Target, a bacterial phosphonomutase (possibly a single domain of it): MGNNEKGAIFRSLHRAGQPLALFNVWDAGSARVVADAGAVALATGSWSVAAANGFVDGEQMPRALMMEVLERIVRATDLPVTVDLESGYGERPEDVAETIAMSIRAGAIGCNLEDSFPSTGELRDVDEAAARIAAARQAADRAGVDYFINARTDVFFKAATETHDERLLDATLARARAYAAAGADGLFVPGLRSPALIRALTAASPLPVNVMRVAETPTLAELAEYGVARISHGPYPYLQAMKTLAALVKQGG

Starting binder, a nanobody (VHH): QVQLQESGGGLVQAGDSLRLSCAASGRTFSDLNMGWFRQAPGKEREFVAASYSTEYYKDSVKGRFTISRNNAKNTVYLQMNSLKPEDTAVYYCVAIDVTTPPGTTLLTVKMYWGQGTQVTVSS

Here is the predicted structure of the unmutated complex.
């Protein structure tokens, strides 16, 4: 199956109210396991890939090594694979464009691209983040791949939970509009878990909404009812696999 | 099982218009994600347009091509205006069926292809 066919399938899976559940993989083995379990698409998460390779998150893993891991994941399956590119591995939009081109050469058909600085966690200005998304869009278009750009905004993620309110929602929507205009295909809002704010976001967002599920988030059925299009699980699959491995060792096999 | 039958291809001059049709059978059409791909000689198939929950277009055809559908006739259309020689290709109708089997949260995806219709644009 060619990359444009995989890209079309992946795009078709983003349906408001009928969310795509994605599980992060970190190597060829986990990719095969998740695919064999009936997944229709695969994702990577930077935290799990970094941990599996002996690095900390925050663009500490060398870009070239991350791309080698990605290539092995893509080779392990015929499923569409989207990659977590963190902030895009560089200061300038041209650096982001190169990172996108590298991911396409490795066989990815989509990415997460976040609007925070990897060193500080602070948000980039909206115009700066939008310019980086535009560079990603242009790079994918030059490569001729139907590439799904999932714009991650950390507005809620970086704010203390008790401060989550309509002001943060309005800031998120302003970013969503700028990112959509820049060529993003989806909006990923980790940290958002308030039912009222999720419902308001999905009602007003110009993009399909992706939320990350944690213990405090609404159920899959509730997220579907709120109009969510995609559900991410962060590092949870990796952490559960490692916990299971540790349990086997403690049992003596 | 979904069966797709394209029609409307042909030989035209640059600047002309052409309308492709694709009739679908074998499943409820309103549940299908419909689209068009094309393949020029020596190139891989590439996405052209899709009618999912929203409409998507390859950048090079935006403003010139329009996808539409008639659910009562189980038919999807591609209106191609201002045709260029680089639009020369075999055009394929595609259906992507995304379902959730009862009692599961896992999706099933099936992709169905028509046999294709040739569009040739001469200068």
């Amino acid at each position: 199956m060619g990359n444009n066919e995989k890209g079309a399938i992946f795009r078709s899976l983003h349906r408001a109210g009928q969310p795509l559940a994605l599980f992060n993989v970190w190597d060829a083995g986990s990719a095969r396991v998740v695919a064999d379990a009936g997944a229709v698409a695969l994702a990577t998460g930077s935290w799990s890939v970094a941990a599996a390779n002996g690095f900390v998150d925050g663009e500490q893993m060398p870009r070239a090594l991350m791309m080698e891991v990605l290539e092995r994941i893509v080779r392990a399956t015929d499923l569409p694979v989207t990659v977590d590119l963190e902030s895009g591995y560089g200061e300038r939009p041209e650096d982001v464009a190169e990172t996108i081109a590298m991911s396409i050469r490795a066989g990815a058909i989509g990415c997460n691209l976040e609007d925070s600085f990897p060193s500080t966690g602070e948000l980039r200005d909206v115009d700066e983040a939008a310019a980086r998304i535009a560079a990603a869009r242009q790079a994918a278009d030059r490569a001729g791949v139907d590439y799904f750009i999932n714009a991650r905004t950390d507005v809620f993620f970086k704010a203390a939970t008790e401060t989550h309110d309509e002001r943060l929602l309005d800031a998120t929507l302003a970013r969503a509009r700028a990112y959509a205009a820049a060529g993003a295909d989806g909006l990923f809002v980790p940290g958002l878990r308030s039912p009222a704010l999720i419902r308001a976001l999905t009602a007003a967002s110009p993009l399909p909404v992706n939320v990350m599920r944690v213990a405090e988030t609404p159920t899959l059925a509730e997220l579907a009812e709120y109009g969510v299009a995609r559900i991410s699980h962060g590092p949870y699959p990796y952490l559960q696999a490692m916990k299971t491995l540790a349990a086997l060792v403690k049992q003596g096999g | 099982q979904v069966q797709l039958q394209e029609s409307g291809g042909g030989l035209v001059q640059a600047g002309d218009s052409l309308r492709l049709s694709c009739a679908a059978s074998g499943r409820t059409f309103s549940d299908l994600n419909m689209g068009w791909f094309r393949q020029a000689p020596g190139k891989e198939r590439e996405f052209v347009a899709a009618s999912y929950s929203t409409e998507y277009y390859k950048d090079s055809v935006k403003g010139r091509f329009t996808i539409s559908r008639n659910n009562a006739k189980n038919t999807v259309y591609l209106q191609m205006n201002s045709l260029k020689p680089e639009d020369t290709a075999v055009y394929y109708c595609v259906a992507i069926d995304v379902t959730t089997p009862p009692g599961t949260t896992l999706l099933t995806v099936k992709m169905y292809w028509g046999q294709g219709t040739q569009v040739t644009v001469s200068s």

The site centers on the target's N-terminal helix, from Asn4 to Leu13, and the following loop, which carries Arg15, Gln18, Pro19 and Leu20. Gly38, Ala39 and Val40 form a neighboring loop, and Asp141 lies in another helix. The nanobody meets the N-terminal helix with framework residues and all three CDRs, and CDR3 also reaches the loops. Numbering is sequential along each chain and follows no antibody scheme.

All structures and binding outcomes here are computational estimates, and none has been measured. Each mutant is built on and compared with the baseline, the best design up to that point.

## Mutant 1: position 33

Asn33→Ser alters a CDR1 residue that rests against target Ser12. The replacement is predicted to be advantageous, and it becomes the baseline. Ser33 hydrogen-bonds to target Ser12 and Arg15. Binder Asp31 gains a backbone hydrogen bond to Arg15 as Val98 loses its own, and binder Thr100 bonds to target Gln18. Better polar pairing at the end of the helix probably accounts for the gain.

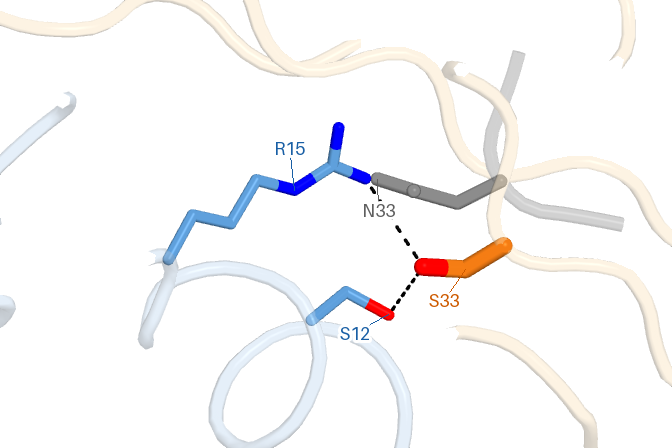
Asn33→Ser beside target Ser12 and Arg15, with the old side chain in gray, the new one in orange and target residues in blue. These views use one predicted model apiece and draw its polar contacts as dashes; some don't hold up in repeat predictions, and the text doesn't count them.

## Mutant 2: positions 33 and 106

In Ser33→Arg + Leu106→Gln, the serine being replaced bonds to target Ser12 and Arg15, and the CDR3 leucine lies against target Gly38. The pair is predicted to be severely damaging, so the baseline stands. The complex cannot be modelled with confidence, which leaves no contacts to interpret and no way to apportion the loss.

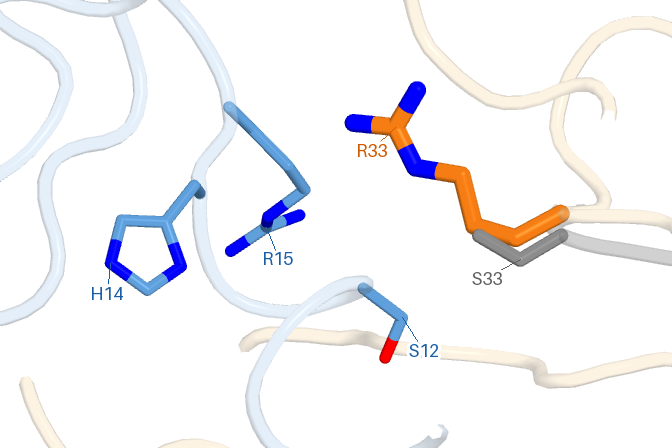
Ser33→Arg with target Ser12, His14 and Arg15.

## Mutant 3: positions 59, 100 and 106

Asp59→Arg + Thr100→Arg + Leu106→Gln spans CDR2 and CDR3. Asp59 sits close to the like-charged target Asp141, Thr100 bonds to target Gln18, and Leu106 contacts target Gly38. Prediction finds the combination advantageous, and all three replacements are carried forward. Arg59 forms a salt bridge with Asp141, Arg100 hydrogen-bonds to the backbone of target Pro19, and Gln106 only brushes the region around Ala21 and Gly38. Relief of charge repulsion and the new backbone bond are plausible contributors, though neither is isolated here.

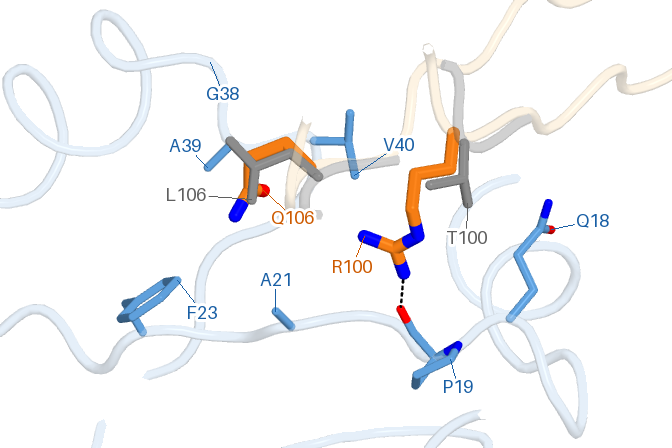
Leu106→Gln and Thr100→Arg near target Gln18, Pro19, Ala21 and Gly38.

## Mutant 4: positions 52 and 106

Tyr52→Trp + Gln106→Val replaces a CDR2 tyrosine that packs against and hydrogen-bonds to target Arg15, along with the lightly engaged glutamine. Heavy damage is predicted, and neither replacement is kept. Trp52 makes no consistent target contact, Val106 just grazes target Gly38, and binder Arg100 loses its bond to Pro19. The larger indole may fit poorly beside the helix, but the valine could also contribute.

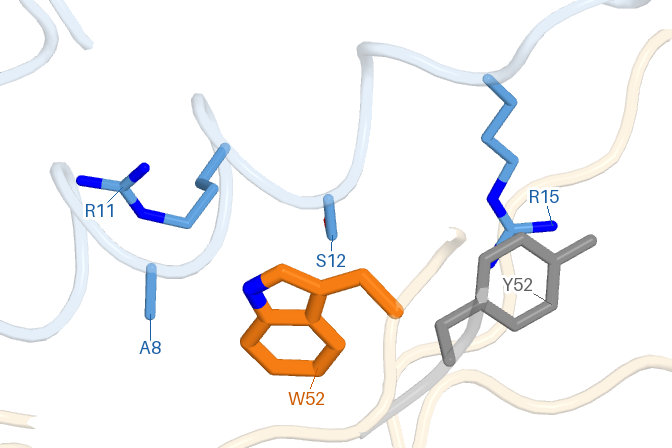
Tyr52→Trp with target Ala8, Arg11, Ser12 and Arg15.

## Mutant 5: position 100

Arg100→Val acts on the CDR3 side chain that bonds to the backbone of target Pro19. This single replacement is predicted to be strongly damaging, and Arg100 stays. Val100 packs against target Gln18 instead, while binder Leu107 shifts from target Leu13 toward Val40. Valine is short and has no side-chain donor, which suggests that reach and hydrogen bonding matter beside this loop.

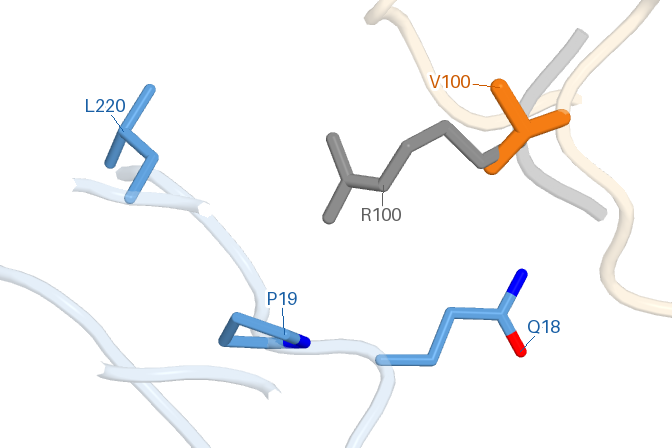
Arg100→Val with target Gln18, Pro19 and Leu220.

## Mutant 6: positions 33 and 52

Ser33→Arg + Tyr52→Phe changes two residues near target Arg15. In the current baseline, Ser33 has only slight contact with Ser12 and Arg15, while Tyr52 lies against Arg15 and bonds to it. The predicted effect is advantageous, making this the new baseline. Arg33 hydrogen-bonds to the Ser12 backbone and to target Gln18, and packs along Arg15 despite their shared charge. Phe52, lacking the hydroxyl, settles on target Arg11 and Ser12. The ring's move may make room for the arginine, which would fit the different result in mutant 2, although the baselines also differ at positions 59 and 100.

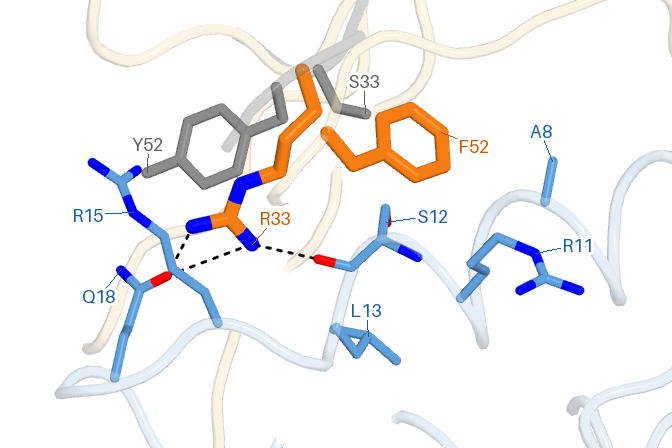
Ser33→Arg and Tyr52→Phe with target Arg11, Ser12, Arg15 and Gln18.

## Mutant 7: position 109

Val109→Leu lengthens a CDR3 side chain that sits against target Ile9 and Val40. It is predicted to be damaging and is not retained. Leu109 keeps Ile9 but trades Val40 for Leu13, and binder Met111 loses contact with target Glu5. Both side chains are hydrophobic, so shape is the likely cause: the compact valine seems to fit better between helix and loop.

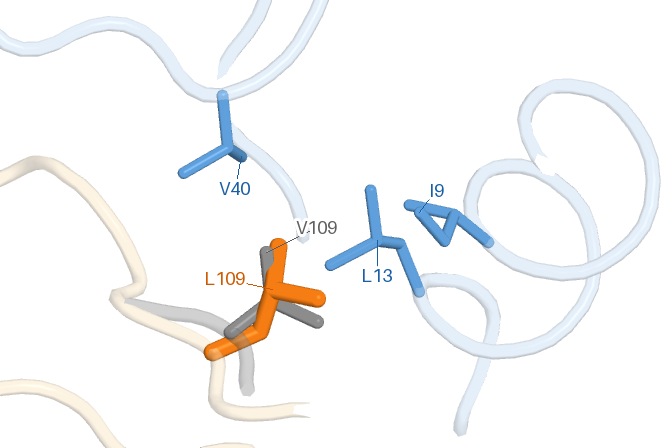
Val109→Leu with target Ile9, Leu13 and Val40.

## Mutant 8: positions 33 and 57

Arg33→Asp + Tyr57→Glu introduces two acidic side chains. Arg33 contacts target Ser12, Arg15 and Gln18, whereas Tyr57 in CDR2 has no regular partner. The baseline is unchanged, as the pair is predicted to be very damaging. Asp33 forms a salt bridge with Arg15 but does not reach Gln18. Glu57 forms one with target Arg11 while approaching the like-charged target Asp185. The new ion pairs apparently fail to repay the costs.

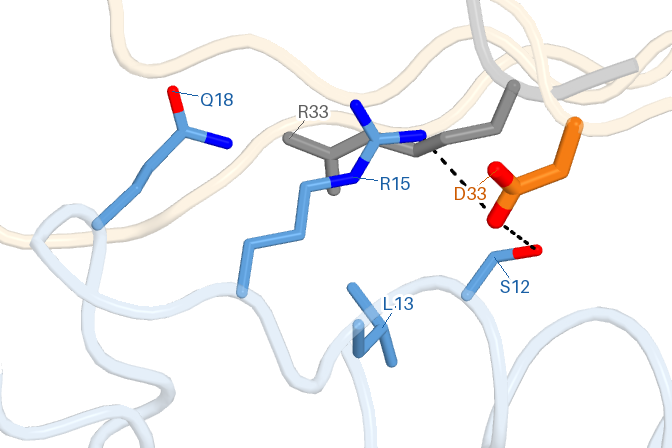
Arg33→Asp, shown with target Ser12, Leu13, Arg15 and Gln18.

## Mutant 9: position 33

Arg33→Asp is now made alone, again removing the arginine that bonds to the target's Ser12 backbone and Gln18. It too is predicted to be severely damaging and is dropped. Asp33 hydrogen-bonds to Ser12 and pairs with Arg15, so this replacement is enough to cause a large loss despite its complementary charge. The penalty for stripping water from a short carboxylate may add to the loss of the arginine's contacts.

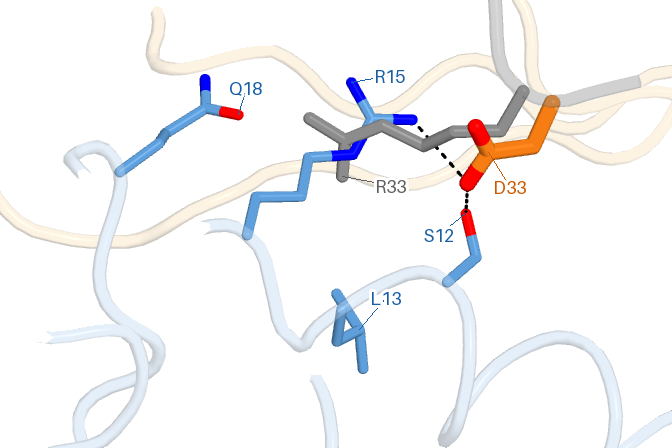
Arg33→Asp as a single replacement, with target Ser12, Arg15 and Gln18.

## Mutant 10: positions 33 and 59

Arg33→Asn + Arg59→Ser exchanges two arginines for neutral polar residues. The first spans target Ser12 to Gln18, and the second now simply rests against target Asp141. The mutant is predicted to be tolerated, with essentially no change, and the baseline is kept. Asn33 packs against Ser12, Ser59 stays on Asp141, and binder Asp31 regains its backbone bond to target Arg15. Neither arginine appears indispensable, although opposing effects could cancel. The result also suggests that Asp33 suffers from its charge more than from its short length.

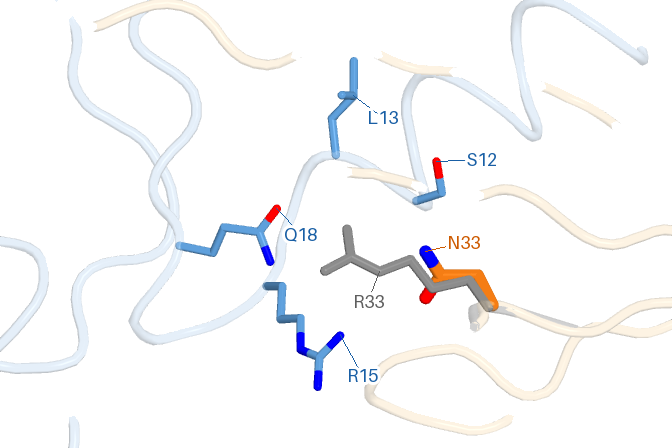
Arg33→Asn with target Ser12, Leu13, Arg15 and Gln18.

## Mutant 11: positions 99, 106 and 107

Thr99→Tyr + Gln106→Val + Leu107→Arg lies wholly in CDR3. Thr99 skims target Gln18, and Gln106 in this baseline bonds to the backbone of target Ala21 and contacts Gly38 and Ala39. Leu107 packs against target Leu13, Gln18 and Leu20. A damaging effect is predicted, and the set is discarded. Tyr99 finds no stable partner, and Val106 keeps only Gly38. Arg107 bonds to the backbones of Gln18 and Pro19 but leaves both leucines. Lost hydrophobic packing and the lost Ala21 bond may each play a part.

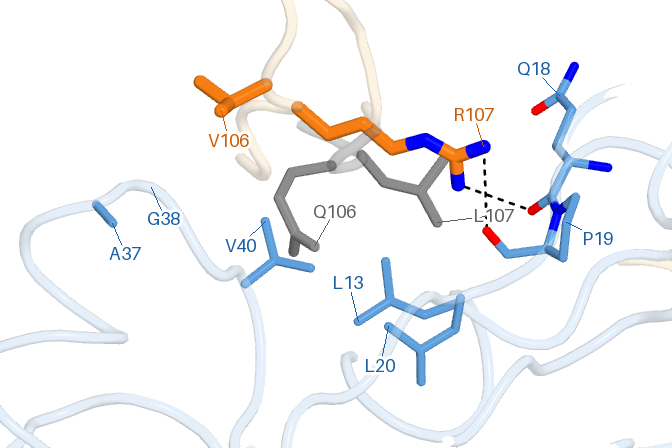
Leu107→Arg and Gln106→Val with target Leu13, Gln18, Pro19, Leu20 and Gly38.

## Mutant 12: positions 33 and 59

Arg33→Asp + Arg59→Asp reverses the charges facing target Arg15 and Asp141, respectively. The calculation predicts that this is highly damaging, and both arginines remain. Asp33 again pairs with Arg15, while Asp59 restores the like-charge approach to Asp141. Because Asp33 alone causes a large predicted loss, any added cost of Asp59 cannot be judged.

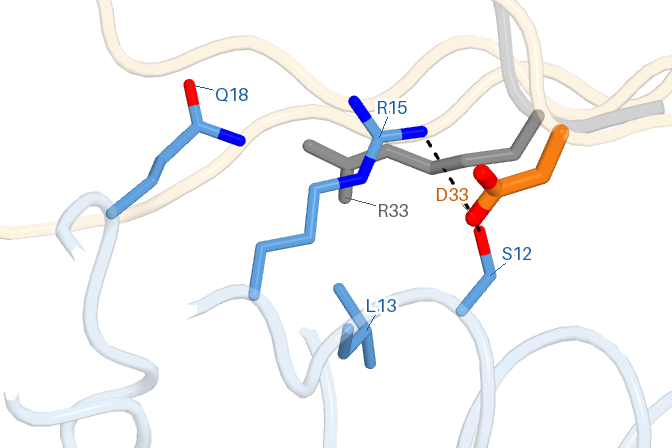
Arg33→Asp in the double-aspartate mutant, with target Ser12, Arg15 and Gln18.

## Mutant 13: positions 31, 33 and 106

In Asp31→Gly + Arg33→Val + Gln106→Asn, the original aspartate is in marginal contact with target Arg15, the arginine bonds to Ser12 and Gln18, and the glutamine bonds to Ala21. Together the replacements are predicted to be strongly damaging, and none is adopted. Gly31 remains peripheral, Val33 touches only Ser12, and the shorter Asn106 bonds to the backbone of target Ala37 instead. Binder Phe52 moves from Arg11 and Ser12 to Arg15, and Val98 loses its backbone bond to Gln18. The loss may reflect this broad rearrangement.

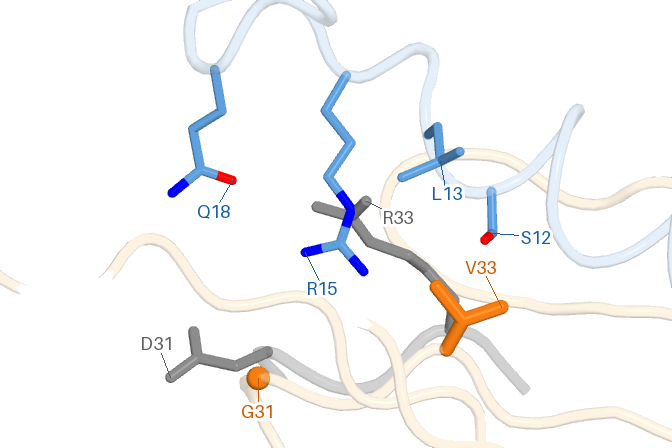
Arg33→Val and Asp31→Gly with target Ser12, Leu13, Arg15 and Gln18.

## Mutant 14: positions 52 and 56

Phe52→Ile + Tyr56→Asn replaces two CDR2 rings. Both lie against target Arg11, with Phe52 also touching Ser12 and Tyr56 touching Asp146. The predicted outcome is severely damaging, so the rings are retained. Ile52 keeps the same partners, while Asn56 keeps Arg11 but loses Asp146. That modest change hardly explains so large an effect, though flat rings may cover an arginine better than these smaller side chains do.

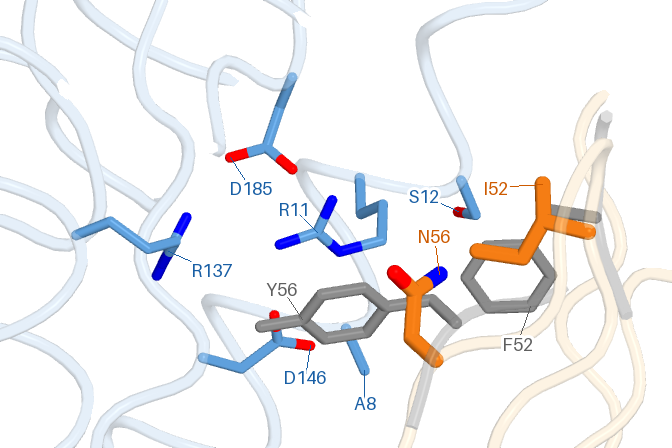
Phe52→Ile and Tyr56→Asn with target Arg11, Ser12 and Asp146.

## Mutant 15: positions 33, 96 and 100

Arg33→His + Ile96→Met + Arg100→Met involves CDR1 and CDR3. Arg33 bonds to target Ser12 and Gln18, Ile96 sits on target Ala8, Ile9 and Ser12, and Arg100 bonds to Pro19 and touches Leu220. This set is predicted to be very damaging, leaving the baseline in place. No reliable binding geometry emerges. Losing the donor at position 100 would echo mutant 5, but the individual effects cannot be separated.

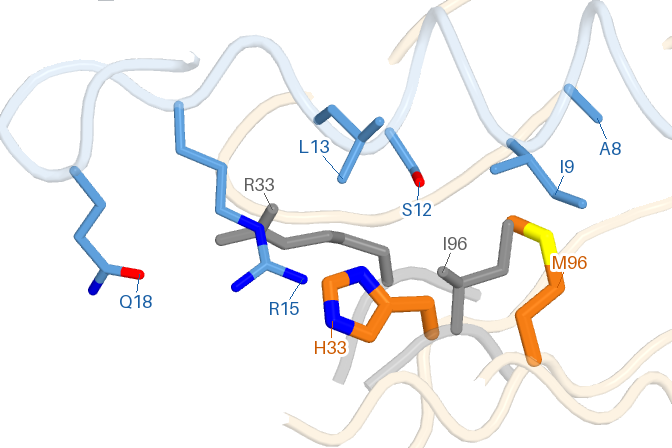
Arg33→His and Ile96→Met with target Ala8, Ile9, Ser12, Arg15 and Gln18.

## Mutant 16: positions 59 and 105

Arg59→Pro + Thr105→Val changes the CDR2 residue against target Asp141 and a CDR3 residue against target Leu220. The pair is predicted to be advantageous and becomes the baseline. Pro59 maintains contact with Asp141, and Val105 packs against target Phe23 as well as Leu220. Exchanging a hydroxyl for a methyl group probably suits this hydrophobic patch, and proline may stiffen its loop, but neither replacement is tested alone.

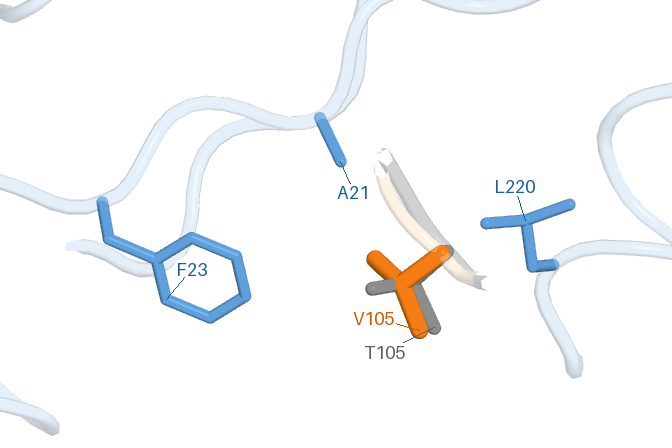
Thr105→Val with target Ala21, Phe23 and Leu220.

## Final design and the preferences of the target

Mutant 16 is the best design overall, with the sequence: QVQLQESGGGLVQAGDSLRLSCAASGRTFSDLRMGWFRQAPGKEREFVAASFSTEYYKPSVKGRFTISRNNAKNTVYLQMNSLKPEDTAVYYCVAIDVTRPPGTVQLTVKMYWGQGTQVTVSS

It differs from the start by Asn33→Arg + Tyr52→Phe + Asp59→Pro + Thr100→Arg + Thr105→Val + Leu106→Gln. Its interface is modelled with confidence, and its predicted binding is far better than that of the starting nanobody.

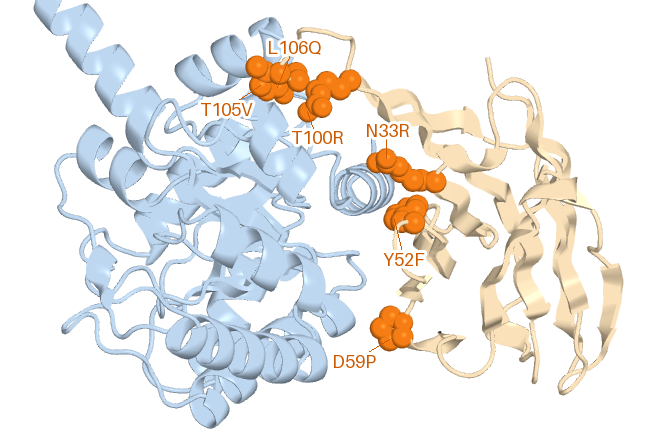
The final complex, with the target in pale blue, the binder in pale orange and side chains that differ from the start as orange spheres.

The predictions favor close hydrophobic packing along the target's N-terminal helix. Binder Phe37, Ile96, Val98, Val109, Met111 and Trp113 cover it from Asn4 to Leu13, although only position 109 is tested alone, and there valine is preferred to leucine. The better designs also have rings at binder positions 52 and 56 against target Arg11, Leu107 against target Leu20, and Val105 against target Phe23 and Leu220.

Along the target's loops, the predictions favor long hydrogen-bond donors. Binder Arg33, accompanied by Phe52, reaches Ser12 and Gln18, though asparagine is tolerated alongside Ser59. Gln106 reaches the Ala21 backbone. Arginine is strongly preferred to valine at position 100, even though its bond to Pro19 is not evident in the final model. Position 59 appears to accept neutral or basic residues opposite target Asp141.

The clearest replacement to avoid is aspartate at binder position 33, despite its salt bridge to target Arg15. On the weaker evidence of combined replacements, the predictions also disfavor an acid facing Asp141, tryptophan or isoleucine at position 52, a shorter side chain at 106 and arginine at 107.